# Side-chain replacements in an antibody Fv against a Deinococcus PIN domain

The binder covered a largely helical surface of a PIN domain-containing protein from Deinococcus, where nonpolar patches lay beside charged side chains and a short loop.

Target sequence: MVKQPPSTPALLDASAILALLRGEVGKDAVLAALEQRPCSVSSVTLTELEGKVIGRGEYTPMQIRAALETVAPLMTELAFDAACREKATFYYARKNPYNLSLGDAACLGTAEAHGMSVLTAEGNWANLPDLGVNVELIR

Starting Fv: VH: QVQLVQSGAEVKKPGASVKVSCKASGYTSLFAFINWVRQAPGQGLEWMGLILPASGFTNYAQKLQGRVTMTTDTSTSTAYMELRSLRSDDTAVYYCARSVRNGTFDYWGQGTLVTVSS VL: DIQMTQSPSSLSASVGDRVTITCKASQNVYSFLGWYQQKPGKAPKRLIYSASTLQSGVPSRFSGSGSGTEFTLTISNLQPEDFATYYCQQSYSDSITFGQGTKLEIK

The two are predicted to dock like this:
């Protein structure tokens, strides 16, 4: 059985982008999505990713800038506007059942506001109830 | 198993150019940078610049802006450093070195001696 | 450019000694600092990255510490093979720079 790749637009979360940058399991699914689907990323996700890898000393500012400039032509960066905020606030305000970080809530809310699936390595997102978005795991 | 193998020694006259090659093997990471570092006889290490082969992104030391060009041939996994308008104080051993994370260099080529003399 | 200043420029020590080499950055480089060993006629070899993380295969008698602007490489129980020149290197800025080097001579 051969599944057709989804044609639905995908929003990449930080873990999906990091899998590509670090060469982790799932990187090939991320590359395939970038080549085959309309892909986007939230500005909030980019701040979370960049700040984390610089702050933990994993990548230098120049290294992460160069890496993101390499992939930027394959993605649309989405502003965290009022529509995204409304959807993100719903999840962020509900510690039970969601208990999401601000960044995770912003990512899910942005995907919902734009009618996108979310591409992620976060396995626990697939088990969250009543999400207004499809979650696709890269691994 | 990562290896960086450089081209052989060169002797040049002032005003000429030199192009040193660095063939990389034993890895396939998209986000491995190739740095160039030189060392004049009896002197310390001087960073010259870097290239990211995946995109052609380059960043050069300010001192060398306008005189240096770094390129890659991805089909042969080879990086190149060209230094133009050579002067006698460009006499040095030229190294290529890889960085993947933290901006430090985990693997180094064997070095290429470039001698500039009249 | 961020200037990296090593001290001392050279030192002599005996087998078994503990030696300390310091590296000062002219600006905050956080933990983006590496230490290298270079023997005559050879390429440098990375000993430490991220200020304090020991490279795999490097003996545990080598250690790095510090953050921000001041960093230290310590070699405990000095061995004959540790005769070399040592360099620090910052990678935080877009213009990567090295310290001037410290030559370690074994008495």
């Amino acid at each position: 059985m051969v599944k057709q790749p989804p044609s639905t637009p995908a929003l990449l979360d930080a873990s999906a982008i990091l899998a590509l940058l670090r060469g982790e399991v799932g990187k090939d699914a991320v590359l395939a999505a970038l080549e085959q689907r309309p892909c986007s990323v939230s500005s909030v996700t980019l701040t979370e990713l960049e700040g984390k890898v610089i702050g933990r000393g994993e990548y230098t500012p120049m290294q992460i800038r160069a890496a993101l400039e390499t992939v930027a032509p394959l993605m649309t960066e989405l502003a965290f506007d009022a529509a995204c905020r409304e959807k993100a606030t719903f999840y962020y305000a509900r510690k039970n059942p969601y208990n999401l970080s601000l960044g995770d809530a912003a990512c899910l809310g942005t995907a919902e506001a734009h009618g996108m699936s979310v591409l992620t390595a976060e396995g626990n997102w697939a088990n969250l109830p009543d999400l207004g978005v499809n979650v696709e795991l890269i691994r | 198993q990562v290896q960086l193998v450089q081209s052989g020694a060169e002797v040049k006259k002032p005003g000429a150019s030199v192009k040193v090659s660095c063939k990389a093997s034993g890895y396939t990471s998209l986000f491995a940078f190739i740095n160039w570092v030189r060392q004049a006889p009896g002197q310390g290490l001087e960073w010259m610049g870097l290239i990211l082969p995946a995109s052609g992104f380059t960043n050069y030391a300010q001192k060398l802006q306008g005189r240096v060009t770094m390129t890659t041939d991805t089909s042969t996994s080879t990086a190149y450093m060209e230094l133009r308008s050579l002067r006698s104080d460009d006499t040095a051993v030229y190294y290529c070195a890889r960085s993947v994370r933290n901006g430090t260099f985990d693997y180094w080529g064997q070095g290429t001696l470039v001698t500039v003399s009249s | 450019d961020i200037q990296m200043t090593q001290s001392p420029s050279s030192l002599s020590a005996s087998v078994g000694d503990r030696v300390t080499i310091t590296c000062k950055a002219s600006q905050n480089v956080y933990s983006f600092l590496g230490w290298y060993q270079q023997k005559p006629g050879k390429a440098p070899k990375r000993l430490i990255y991220s200020a304090s993380t020991l490279q795999s295969g490097v003996p545990s008698r080598f250690s790095g510490s510090g953050s921000g602007t001041e960093f230290t490489l310590t070699i405990s129980n000095l061995q004959p093979e540790d005769f070399a020149t040592y360099y620090c290197q910052q990678s935080y800025s877009d213009s990567i720079t090295f310290g001037q080097g410290t030559k370690l001579e074994i008495k």

Numbering is sequential along each chain. Binder residues are marked VH or VL, and unmarked residues belong to the target. Every structure and binding outcome was computed rather than measured.

The surface comprised a helical segment at Leu20–Arg22, Ile54 and the Gly57–Thr60 loop, and a helix beginning at Pro61. Each candidate was built from and compared with the best design so far, called the parent.

## 1. VH F33M and VH G103Q

VH Phe33 packed against Gln63 and Ala66, and the VH Gly103 backbone hydrogen-bonded to Gln63. Set against the parent, this candidate was a far weaker predicted binder. It could not be placed reliably on the target. Losing a rigid ring or crowding the glycine site could have been responsible.

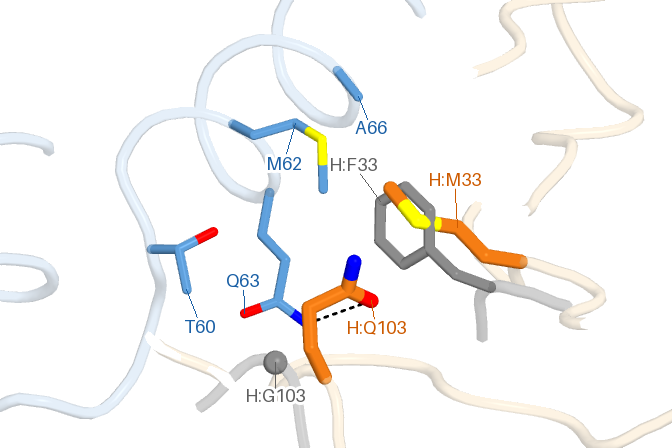
VH G103Q and F33M near Thr60, Met62, Gln63 and Ala66, with old side chains gray, new ones orange and target residues blue. Here and below, any dashes link polar atoms that lie close in one sampled model; the text counts only contacts that most of the models share.

## 2. VH L50F and VL F32I

VH Leu50 touched Met62, while VL Phe32 lay across Ile54, Gly57, Tyr59 and Thr60. With both replacements, the binder was predicted to underperform the parent by a wide margin. No dependable binding mode emerged. Isoleucine may have covered the loop less well than a flat ring, or the new phenylalanine may have crowded Met62.

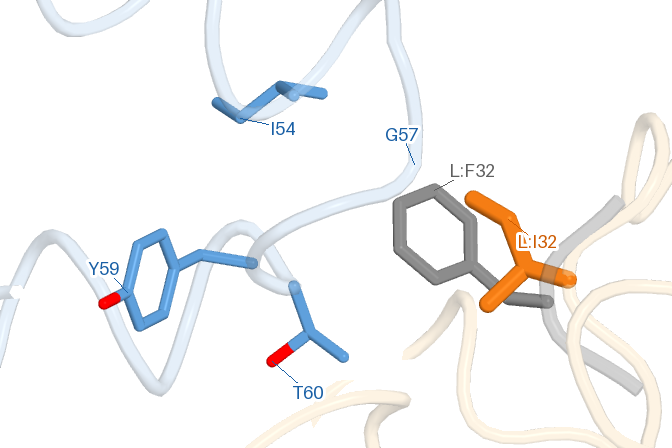
VL F32I, laid onto the parent's pose, with Ile54, Gly57, Tyr59 and Thr60.

## 3. VH R101K

VH Arg101 rested against Arg22, Glu58 and Tyr59 and formed a salt bridge with Glu58. The predicted effect on binding was strongly unfavorable, and the candidate's position on the target was uncertain. Lysine retained the charge, so arginine's reach and flat guanidinium group probably mattered in this parent.

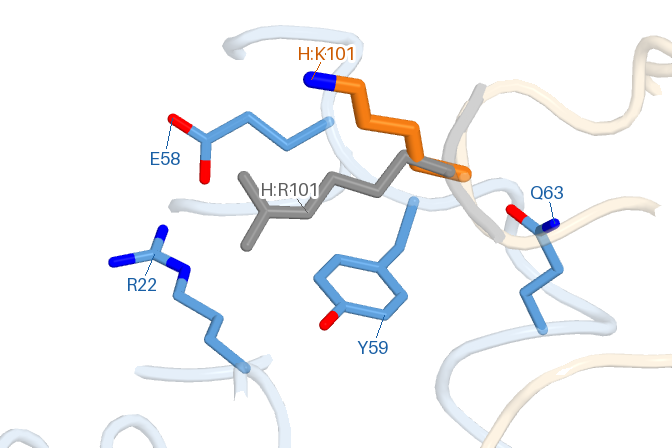
VH R101K with Arg22, Glu58, Tyr59 and Gln63.

## 4. VH L52I and VL S93G

VH Leu52 packed on Ala66, and VL Ser93 only grazed Met62. Predicted binding deteriorated sharply, leaving no trustworthy arrangement of the complex. Branching nearer the backbone may have spoiled the fit at Ala66, or glycine may have loosened CDR-L3.

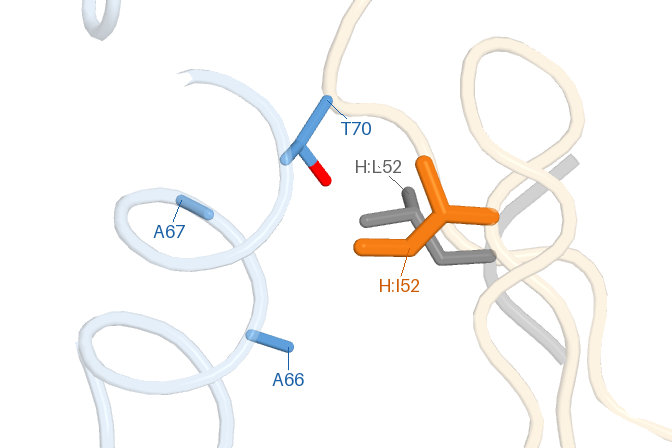
VH L52I with Ala66, Ala67 and Thr70.

## 5. VH S55D and VH N102S

VH Ser55 touched and hydrogen-bonded to Thr70. VH Asn102 made backbone hydrogen bonds with Glu58 and Gln63. The candidate was a much weaker binder than the parent in the prediction, and its placement was unresolved. A partly buried charge beside Thr70 could have been costly, although the serine's effect was not separated.

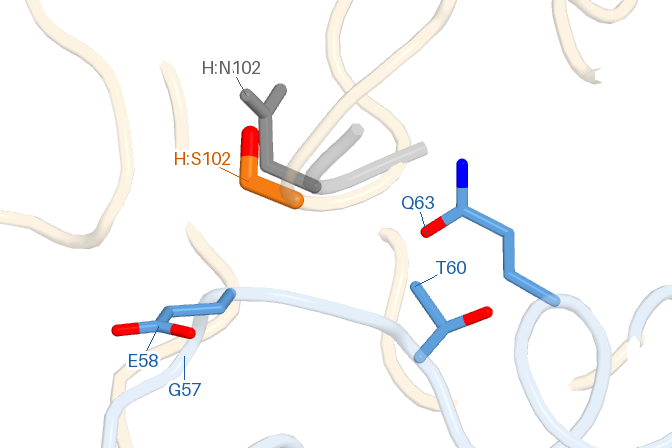
VH N102S with Gly57, Glu58, Thr60 and Gln63.

## 6. VH S99Y and VH G103A

VH Ser99 brushed Gln63, the hydrogen-bond partner of VH Gly103. With these replacements, the modelled binder fell far below the parent and had no reliable orientation. Both added bulk, suggesting limited room around Gln63. This fitted the G103Q result, though neither candidate changed the glycine alone.

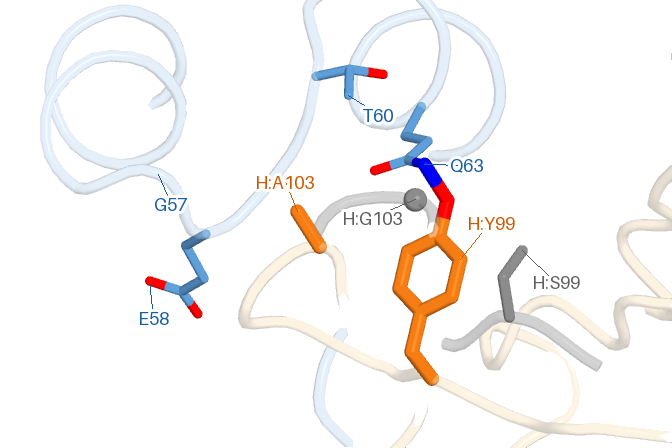
VH G103A and S99Y with Gly57, Glu58, Thr60 and Gln63.

## 7. VL D94N

VL Asp94 packed against Met62 and formed a salt bridge with Arg65. The computed effect was highly unfavorable. VL Asn94 made only glancing contact with either residue. Because asparagine is similar in size but neutral, the lost charge pairing was the likely cause.

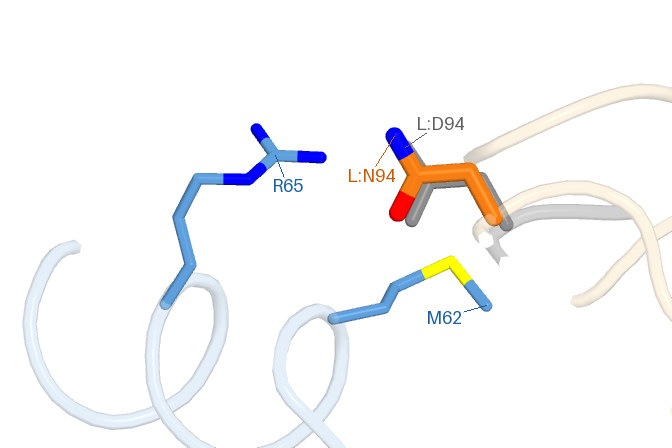
VL D94N with Met62 and Arg65.

## 8. VH L30I and VH R101K

VH Leu30 had no persistent target contact, whereas VH Arg101 paired with Glu58 and touched Arg22 and Tyr59. Predicted binding improved, and this candidate became the parent, carrying both replacements forward.

VH Ile30 packed against Leu21, Ala67 and Thr70 and formed a backbone-to-backbone hydrogen bond with Leu21. VH Phe31 left Thr70 and reached Tyr59 and Ile64, while the VH Val100 backbone gained a hydrogen bond to Gln63. VH Lys101 only skimmed Glu58, Tyr59 and Gln63, without the salt bridge. The hydrogen bonds from VH Ser55 to Thr70 and VH Asn102 to Gln63 were also lost.

Since R101K alone had fared much worse, the gain pointed to L30I, which probably reseated CDR-H1 on the nonpolar patch. Whether lysine helped in this setting or was merely tolerated remained unknown.

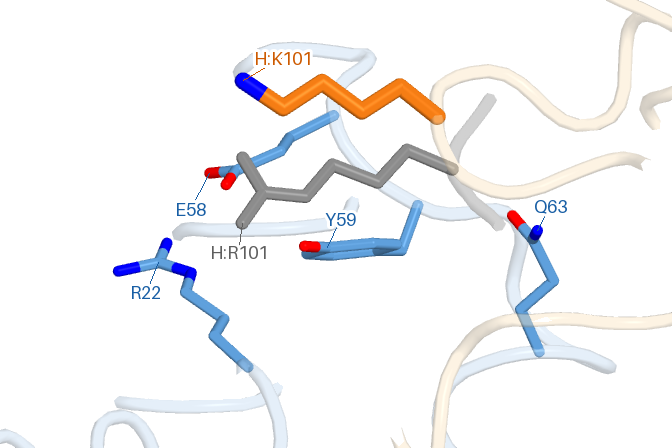
VH R101K with Arg22, Glu58, Tyr59 and Gln63.

## 9. VL S91L

VL Ser91 made slight contact with Thr60. The leucine variant was expected to bind far more weakly than the parent, and no convincing complex formed. The larger nonpolar side chain may have crowded Thr60 or the neighboring binder loops.

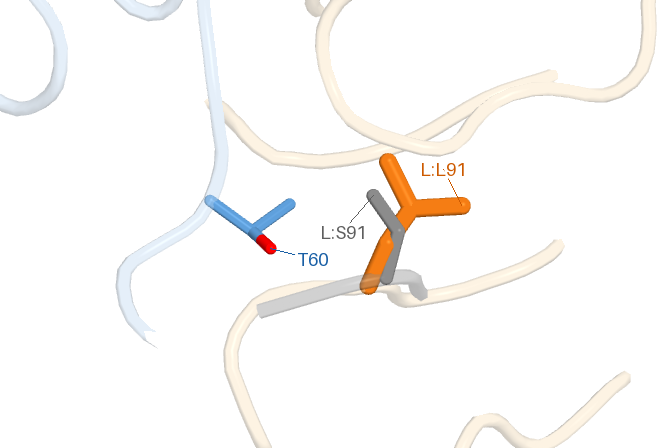
VL S91L, laid onto the parent's pose, with Thr60.

## 10. VH A32V

VH Ala32 made no lasting contact with the target. With valine in place, the binder was predicted to outperform the parent, and it became the new parent. VH Val32 also stayed clear of the target, so contacts did not explain the gain. It may have steadied CDR-H1 from within.

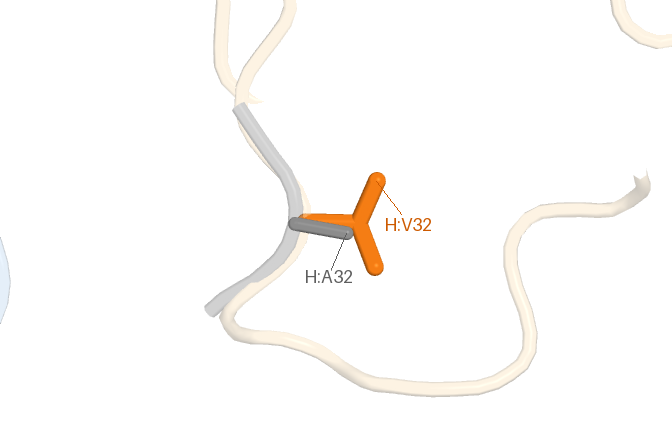
VH A32V, with no target residue close enough to be drawn.

## 11. VH F31W and VL Y92E

VH Phe31 sat among Leu21, Arg22, Tyr59, Ile64 and Ala67, and VL Tyr92 packed on Pro61. The predicted effect of the pair was very unfavorable. VH Trp31 contacted Leu21, Ala67 and Thr70, while VH Ile30 lost its hydrogen bond and its packing on Leu21 and Ala67. VL Glu92 scarcely reached Pro61. The larger ring appeared to displace its neighbor, but losing the aromatic contact with proline may also have contributed.

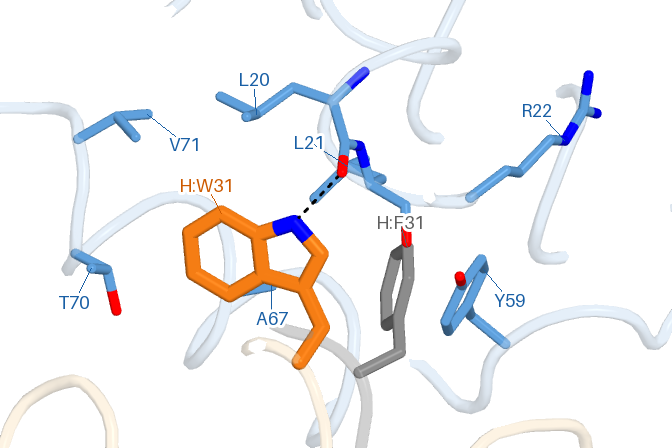
VH F31W with Leu20, Leu21, Arg22, Tyr59, Ala67 and Thr70.

## 12. VH I30P

VH Ile30 packed on Leu21, Ala67 and Thr70 and hydrogen-bonded to the Leu21 backbone. Modelled binding deteriorated greatly, with no well-defined placement. Proline is shorter, lacks an amide hydrogen and restricts the backbone, any of which could have disrupted this contact.

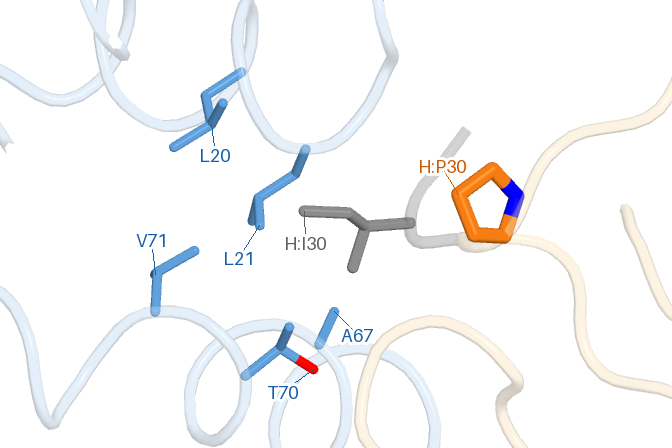
VH I30P, laid onto the parent's pose, with Leu21, Ala67 and Thr70.

## 13. VH A54Q and VL F32Y

VH Ala54 lightly touched Thr70, and VL Phe32 covered Ile54, Gly57, Tyr59 and Thr60. This candidate was a far weaker predicted binder than the parent and could not be positioned with confidence. Both replacements added polar bulk, which may have fitted poorly against the loop or beside Thr70.

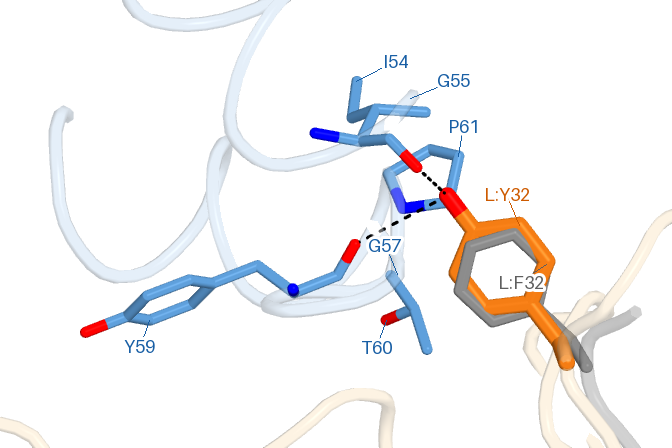
VL F32Y with Ile54, Gly57, Tyr59 and Thr60.

## 14. VL D94L

VL Asp94 still contacted Met62 and paired with Arg65. With leucine there, the binder greatly underperformed the parent in the prediction, and its binding mode was undetermined. Leucine could in principle pack on methionine but could not pair with arginine. As with D94N, the missing negative charge was the likely explanation.

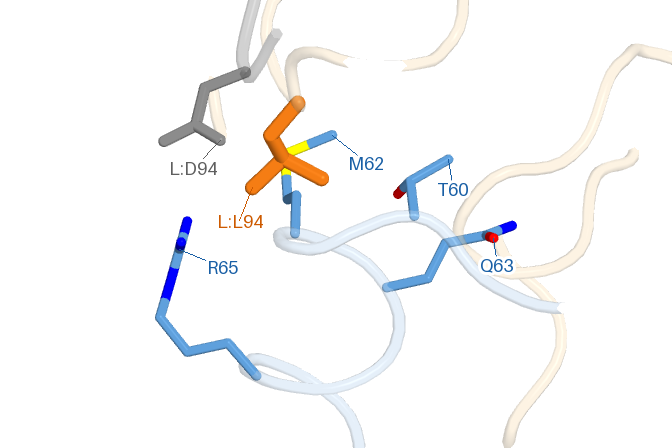
VL D94L, laid onto the parent's pose, with Met62 and Arg65.

## 15. VH I30V and VL D94N

VH Ile30 lay against Leu21, Ala67 and Thr70, and VL Asp94 bridged to Arg65. The computed effect was strongly unfavorable, with no credible docking arrangement. D94N alone had caused a large drop in an earlier parent, so the shorter valine could not be judged separately.

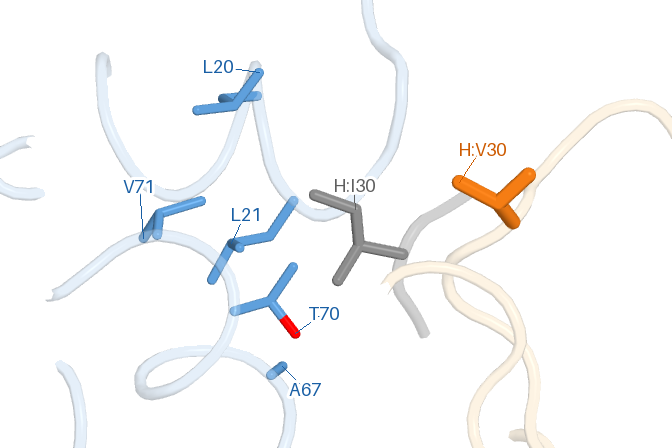
VH I30V, laid onto the parent's pose, with Leu21, Ala67 and Thr70.

## 16. VH F33H and VH N102S

VH Phe33 packed on Gln63 and Ala66, and VH Asn102 shared a backbone hydrogen bond with Glu58. Predicted binding deteriorated steeply. VH His33 kept Gln63 but lost Ala66, while VH Ser102 retained the backbone bond. The smaller, more polar ring was a plausible cause, although N102S had also appeared in another poor candidate.

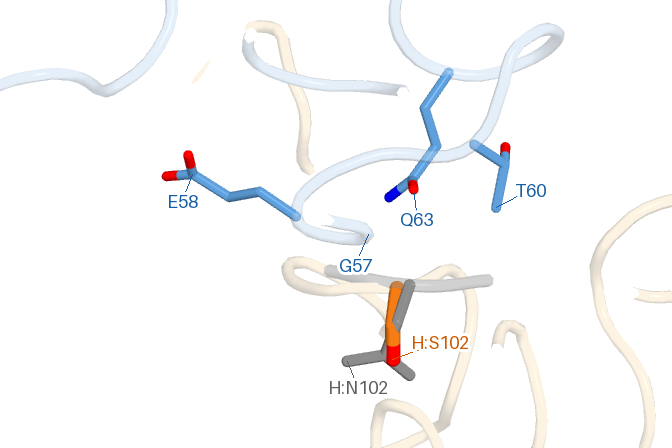
VH N102S with Gly57, Glu58, Thr60 and Gln63.

## Best design

Candidate 10, carrying VH L30I, A32V and R101K, was the best overall. It was predicted to bind better than the starting Fv, with a moderately confident interface.

Final Fv: VH: QVQLVQSGAEVKKPGASVKVSCKASGYTSIFVFINWVRQAPGQGLEWMGLILPASGFTNYAQKLQGRVTMTTDTSTSTAYMELRSLRSDDTAVYYCARSVKNGTFDYWGQGTLVTVSS VL: DIQMTQSPSSLSASVGDRVTITCKASQNVYSFLGWYQQKPGKAPKRLIYSASTLQSGVPSRFSGSGSGTEFTLTISNLQPEDFATYYCQQSYSDSITFGQGTKLEIK

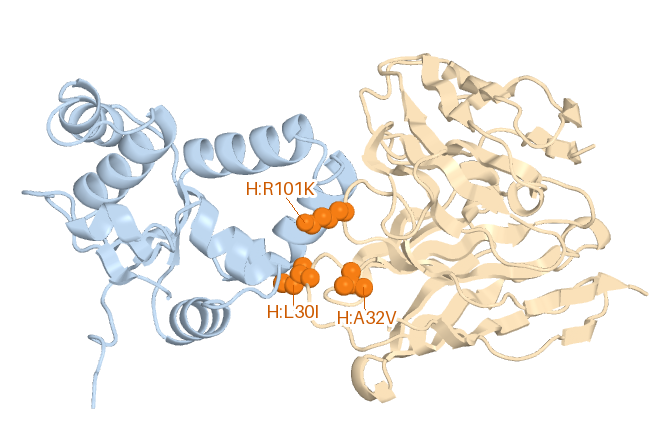
The final complex, with the target pale blue, the binder pale orange and side chains that differ from the start as orange spheres.

## What the target wants from a binder

The predictions favored nonpolar CDR-H1 packing, with VH Ile30 against Leu21, Ala67 and Thr70 and VH Phe31 reaching Tyr59 and Ile64. Valine was preferred to alanine at VH position 32, apparently indirectly. The clearest polar preference was for a negative charge at VL position 94, opposite Arg65. CDR-H3 bound Glu58 and Gln63 mainly through its backbone, and lysine at VH position 101 was favored only in company with VH Ile30.

The best design also kept VH Phe33 on Gln63 and Ala66, VL Phe32 on the Gly57–Thr60 loop, VL Tyr92 on Pro61, and nonpolar CDR-H2 side chains on Met62 and Ala66. Where these were changed, it was only in pairs, so their individual importance was less certain.

The predictions argued against neutralizing VL Asp94, placing proline at VH position 30 and enlarging VL Ser91 to leucine. More tentatively, they disfavored extra bulk at VH Phe31 or in CDR-H3 near Gln63.